Changing a Minibinder Against a Kazachstania SLM4-like Protein

The starting design is a 64-residue minibinder that lays an opening loop and two helices against its target, a Kazachstania protein similar to the yeast EGO complex component SLM4.

Target sequence, possibly a single domain: MIHGGYIEDLLHQTLKPITIDSQQLQIQSAVLLSIKNGSVLSYSTNLDLVDITNSNNNETSLKMMTLLCKDKWDENENDDPEPHYIFKFNSFETKIYNYEIENLHACITQIPNSDLLLLLTADPIFPYGLLTLKMKYLLKSCNSLINYKLNSNE

Starting design: LEKLEIDEEVLKNLFKEYYRRYRRKGGLSKEEARKKAAEKVKKMIEEYTEQYEEEVEEEEEEEQ

Backbone model:
């Protein structure tokens, strides 16, 4: 069982804005999801700060975006395309993929040898290379989840 | 202290990304776009590295 408070804090810290040339670049959402079925296991998002009256729309939009990214991940496993980046750390490696989905930049990876995917989404002004860097350091913070297997419980 | 490590492939991808932006949206010549993309990537990496190192220092202080 994943310790939800710890993971949510890691995802939240990833959302800290980066200031480049006096412009703030900010990740919109960070999501931990099941590689088996795309269900959201934990998330943090800046969307909730935009409109409280539309909070249901924001949560639905996050879940829908997550499923679209899971579909793209499944296509990658079937087609085995070259990854946009191969991240190696400690004795593990993982593939990082970047997409443009629904006018957002999306970055997705598997926590090594686990049943878990990480997803970052941001406005298109946020360059893919910088998303990859944020993902690399989120992966390092998720070291305790390497080899983590989800139970067959649905 | 853990340092931010940025390998060559990440730098190449950032450069290509900004080169394309300067060429397509900026209308710059190949030479101008190359120079601006290199300058942008260099500045971006420097500023991000500084912010990352500040975050690591804050985390170490909280663990004490």
């Amino acid at each position: 069982m994943i310790h939800g408070g710890y993971i949510e804090d890691l995802l939240h810290q990833t959302l800290k804005p980066i200031t480049i040339d006096s412009q703030q670049l900010q990740i919109q959402s960070a999501v931990l999801l099941s590689i088996k079925n795309g269900s959201v296991l934990s998330y943090s998002t800046n969307l909730d700060l935009v409109d409280i009256t539309n909070s249901n729309n924001n949560e639905t939009s996050l879940k829908m975006m997550t499923l679209l990214c899971k579909d793209k991940w499944d296509e990658n496993e079937n087609d085995d395309p070259e990854p946009h980046y191969i991240f190696k750390f400690n004795s593990f490696e993982t593939k990082i993929y970047n997409y443009e989905i629904e006018n957002l930049h999306a970055c997705i990876t598997q926590i090594p040898n686990s049943d878990l995917l990480l997803l970052l989404t941001a406005d298109p002004i946020f360059p893919y290379g910088l998303l990859t860097l944020k993902m690399k350091y989120l992966l390092k913070s998720c070291n305790s989840l390497i080899n983590y297997k989800l139970n067959s419980n649905e | 202290l853990e340092k931010l490590e940025i390998d060559e492939e990440v730098l190449k991808n950032l450069f290509k990304e900004y080169y394309r932006r300067y060429r397509r949206k900026g209308g710059l010549s190949k030479e101008e776009a190359r120079k601006k993309a290199a300058e942008k990537v260099k500045k971006m990496i420097e500023e991000y590295t500084e912010q990352y190192e500040e975050e690591v220092e804050e985390e170490e202080e909280e663990e004490q």

The binder's loop runs along target Y137 and L133, its first helix covers target Y85 and P127 to G129, and its second helix follows target K16 to D21. All structures and binding effects here are computed, not measured, and may be mistaken. Changes always refer to binder residues, and each design is compared with its parent, the best design so far.

1. Q: Is V10I bad news for binding? A: No, predicted binding rises. In the first helix, valine touches target Y85, while isoleucine also reaches target L133. The extra carbon probably fills hydrophobic space between them. This design becomes the parent.

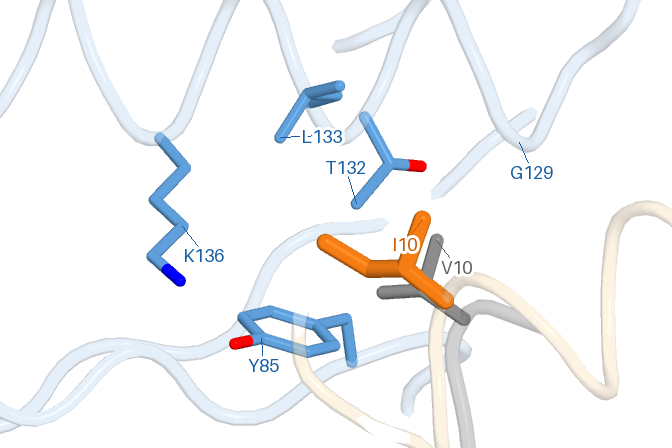
V10I near target Y85, T132 and L133, with the old side chain gray, the new one orange and target residues blue. Dashes in these pictures mark polar contacts in a single prediction; the text counts only contacts that most of the models share.

2. Q: After L1N and E9T, does the binder hold more or less avidly? A: More avidly, by prediction. Binder position 1 makes no lasting contact either way, and the first helix's threonine rests on target Y85 as glutamate does. The contacts leave the gain unexplained. Both changes are kept.

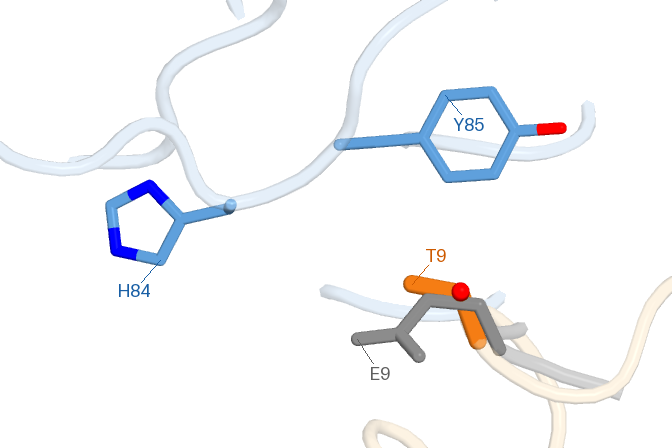
E9T beside target H84 and Y85.

3. Q: Do L14V and Q51S help or harm? A: They greatly harm predicted binding, and no reliable placement emerges. The parent's L14, in the first helix, covers target P127, G129 and L130, while its Q51, in the second, hydrogen-bonds to the backbone of target T19. Either shorter replacement may fail to reach. The parent stays.

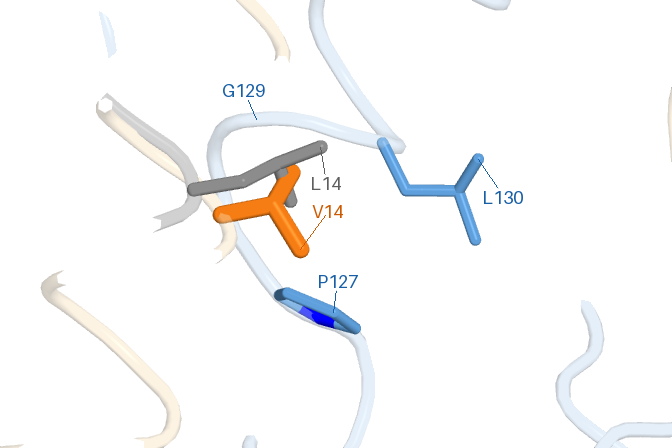
L14V beside target P127, G129 and L130.

4. Q: Up, down or flat: binding after Y52W and E53Y? A: Up, as modelled. In the second helix, tryptophan takes over tyrosine's contact with target Y137, while binder position 53 has no steady partner before or after. The broader ring may pack better, though its effect is not isolated. Both changes carry forward.

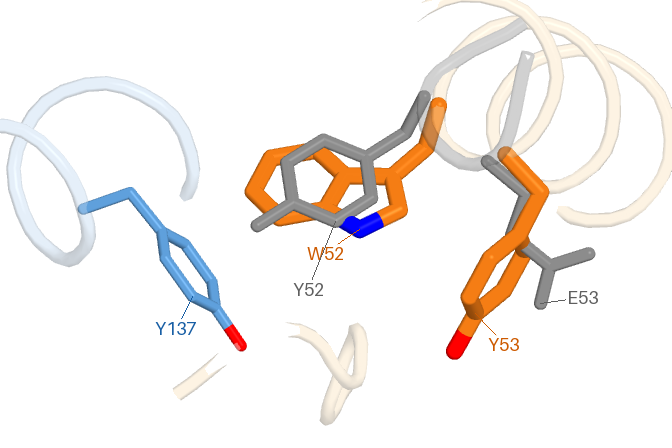
Y52W and E53Y with target Y137.

5. Q: Do E5R and E55W spell trouble? A: No, the predicted effect is neutral. Binder position 5 bonds to target K136 and Y137 through the backbone, which arginine preserves. In the second helix, E55 only grazes target K16, whereas tryptophan lies against target K16, I18 and K134. Binder D7 also gains a salt bridge to target K136. The added contacts bring no evident benefit, and neither change is kept.

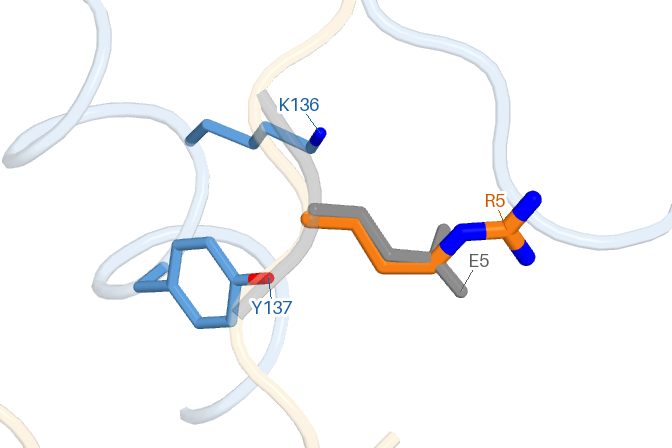
E5R beside target K136 and Y137.

6. Q: With E17M and W52L, is binding tighter or looser? A: Much looser, the prediction suggests, with the binder's position uncertain. The parent's E17, in the first helix, hydrogen-bonds to the backbone of target Y128 and G129. A carboxylate suits this start of a target helix, and methionine cannot replace its bonds. Leucine also removes the ring facing target Y137. Either loss could matter, and both changes are dropped.

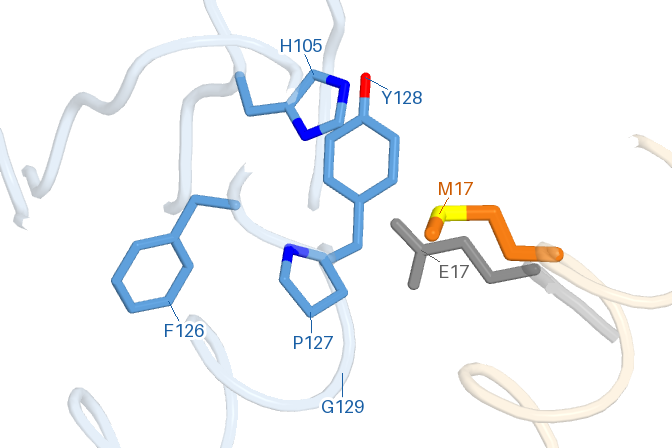
E17M, laid onto the parent's pose, near target P127, Y128 and G129.

7. Q: Are I6V and Y18W a help or a harm? A: A harm to predicted binding. The loop's smaller valine still meets target L133. In the first helix, tryptophan only brushes target P127, where tyrosine packs, and binder L14 loses that proline too. The bulkier ring may disturb the fit, though valine could contribute. The parent stands.

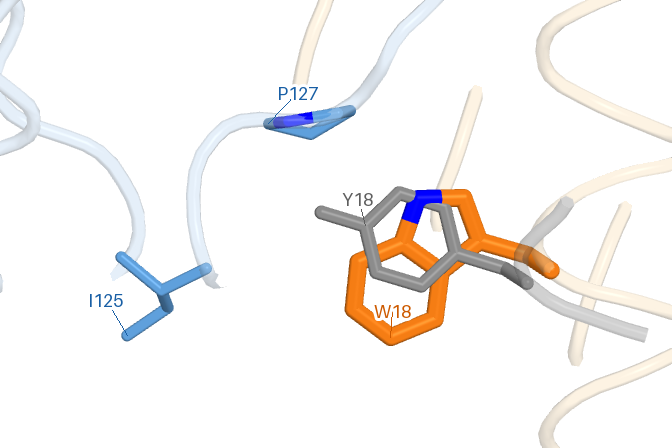
Y18W beside target I125 and P127.

8. Q: Does binding rise, fall or hold after L14V and Q51K? A: It is predicted to fall sharply, with no dependable bound arrangement. The parent's L14 contacts target P127 and G129, and its Q51 bonds to target T19. A second large loss with L14V casts suspicion on valine, but both designs also remove the glutamine amide. Neither change survives.

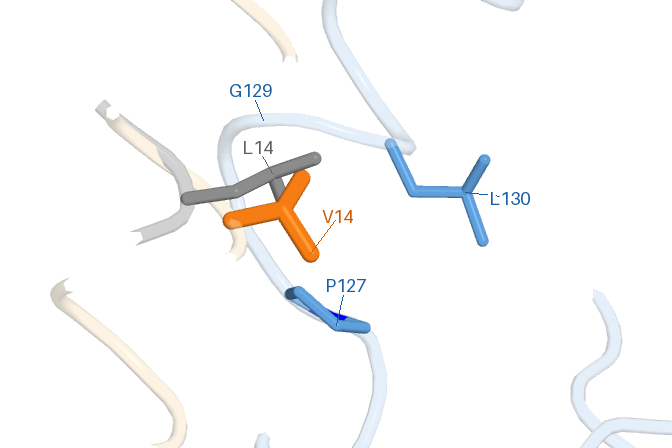
L14V with target P127, G129 and L130.

9. Q: Is E47N bad news? A: Yes, predicted binding suffers badly, and the binder cannot be placed with confidence. In the parent's second helix, E47 lies against target I20 and hydrogen-bonds to the backbone of target D21, despite that residue's like charge. Asparagine removes the repulsion but is probably too short to preserve these contacts. Glutamate stays.

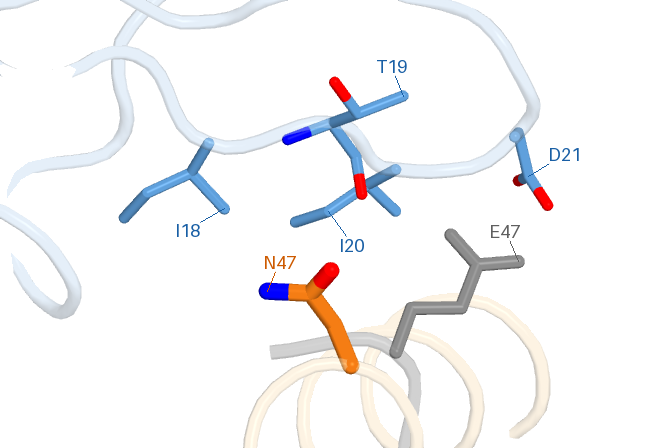
E47N near target T19, I20 and D21.

10. Q: After I10R and K40F, does the binder hold more or less avidly? A: Far less avidly, by prediction, and without a trustworthy pose. Arginine puts a charge where binder I10 nestles against target Y85 and L133. Phenylalanine cannot form the second helix's salt bridge from K40 to target D21. Either could explain the loss, and the parent remains.

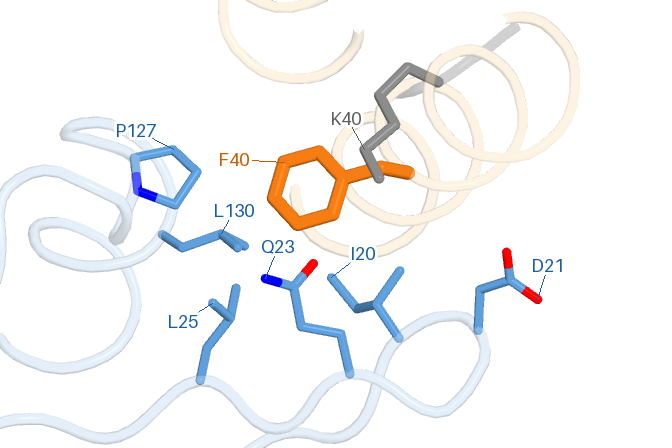
K40F near target I20, D21 and P127.

11. Q: Do N13M and E55Q help or harm? A: They help, as computed. In the first helix, methionine trades a hydrogen bond to the backbone of target H84 for packing against target G129, and binder I10 now reaches target T132. Glutamine settles against target K16, which glutamate hardly touches. Closer packing at either site may account for the gain. This design becomes the parent.

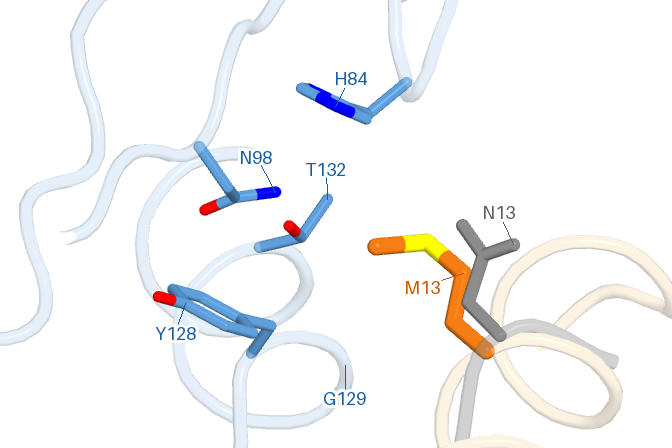
N13M near target H84, G129 and T132.

12. Q: Up, down or flat: binding after K3Y? A: Flat, in the prediction. This loop position keeps its backbone hydrogen bond to target Y137, so its side chain probably matters little. Binder M13 adds a contact with target T132 without apparent benefit. Lysine is retained.

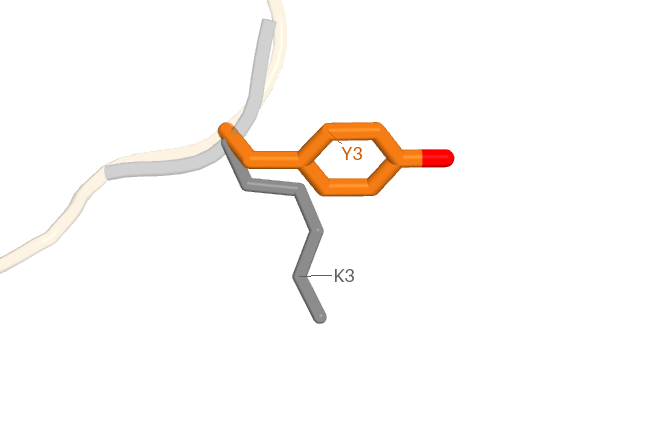
K3Y, with no target residue near enough to be drawn.

13. Q: Do I10V and M13N spell trouble? A: Yes, predicted binding suffers. Valine keeps target Y85 but loses T132 and L133, and asparagine swaps target G129 for the backbone of H84. Binder R21 loses its bond to target I125, while binder M44 and Q51 gain contacts with target L130 and I18, respectively. The result supports the larger hydrophobic pair without separating their contributions. The parent stays.

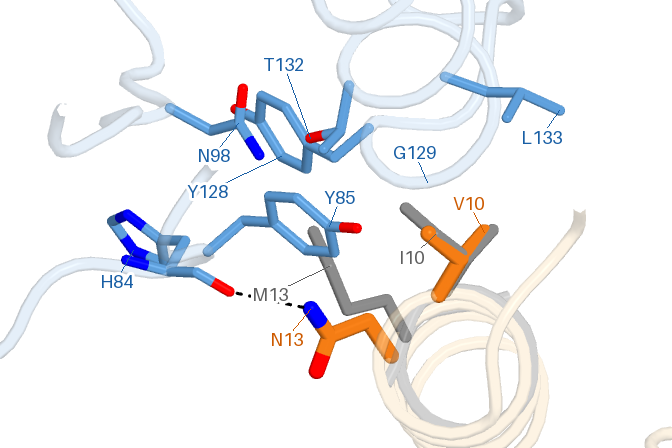
I10V and M13N near target H84, Y85, G129, T132 and L133.

14. Q: With E2Y, is binding tighter or looser? A: Apparently neither, as modelled binding looks unchanged. The loop's glutamate touches target Y137 and forms a salt bridge with target K140, while tyrosine finds no lasting partner. Those contacts therefore seem dispensable. The change is not kept.

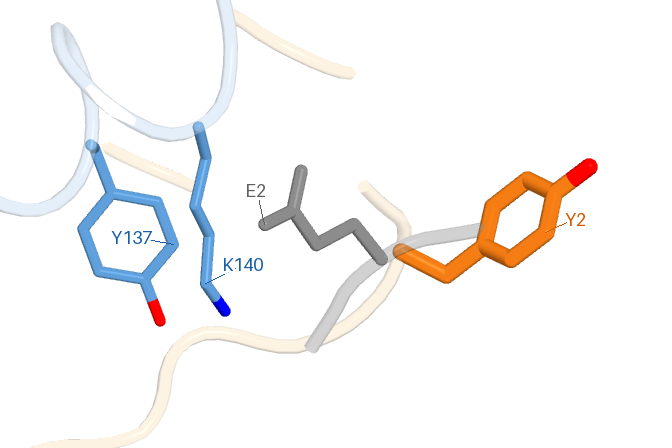
E2Y near target Y137 and K140.

15. Q: Are D7E and Y48N a help or a harm? A: A large harm to predicted binding. In the loop, glutamate preserves aspartate's hydrogen bond and packing with target Y85. In the second helix, tyrosine spans target I18, L130, L133 and K134, but asparagine reaches only I18. Binder K3 and E5 lose backbone bonds to target Y137 and K136, respectively, and binder E47 leaves target I20. Uncovering the largely hydrophobic patch is the likelier cause, though it is not isolated. Both changes are dropped.

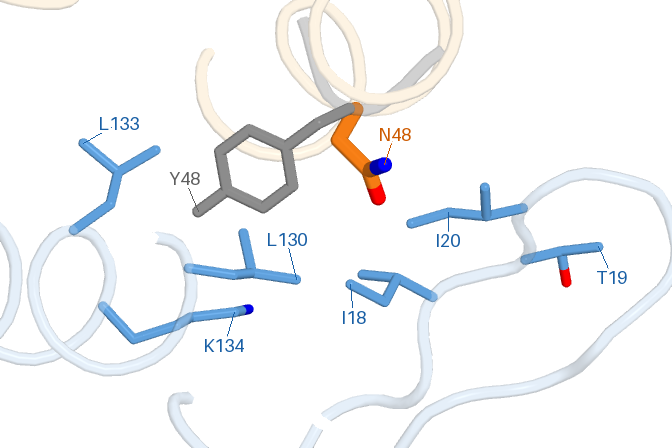
Y48N among target I18, L130, L133 and K134.

16. Q: Does binding rise, fall or hold after E2L and E47P? A: It is predicted to fall steeply. Leucine keeps target Y137 but gives up the salt bridge to target K140, which binder E5 picks up. Proline loses glutamate's hold on target I20 and D21. Binder M44 also leaves target P127, and binder Y48 leaves target I18 and L130. Proline lacks a backbone amide hydrogen and may distort the second helix. The parent stands.

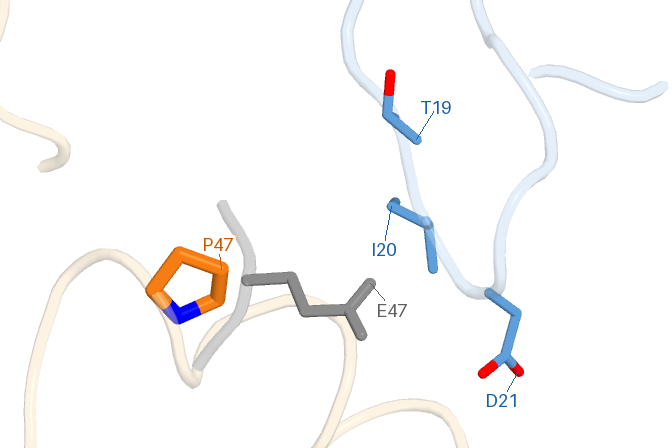
E47P beside target T19, I20 and D21.

The best overall is design 11, which carries L1N, E9T, V10I, N13M, Y52W, E53Y and E55Q. Its interface is confidently modelled, and it is predicted to bind far better than the start.

Final design: NEKLEIDETILKMLFKEYYRRYRRKGGLSKEEARKKAAEKVKKMIEEYTEQWYEQVEEEEEEEQ

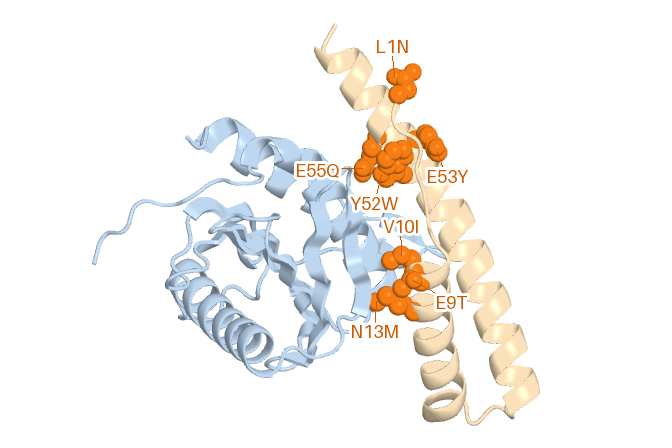
The whole final complex, with the target pale blue, the binder pale orange and side chains that differ from the start as orange spheres.

Against this target, the predictions favor hydrophobic packing bordered by hydrogen bonds to the target's backbone. The clearest evidence is for binder I10 against target Y85 and L133, and binder E47 against target I20 and D21. Paired changes suggest keeping the binder's hydrophobic M13, L14 and Y18 around target P127 to L130, its aromatic Y48 between target I18 and L133, and its W52 on target Y137. With the same caution, they support binder E17 and Q51 for bonds to the target's backbone, and a positive K40 opposite target D21.

The binder's opening loop appears more tolerant at positions 2, 3 and 5. Elsewhere, the predictions argue against shortening the main contact residues, putting charge into the hydrophobic patch, crowding target P127 or placing proline within the second helix.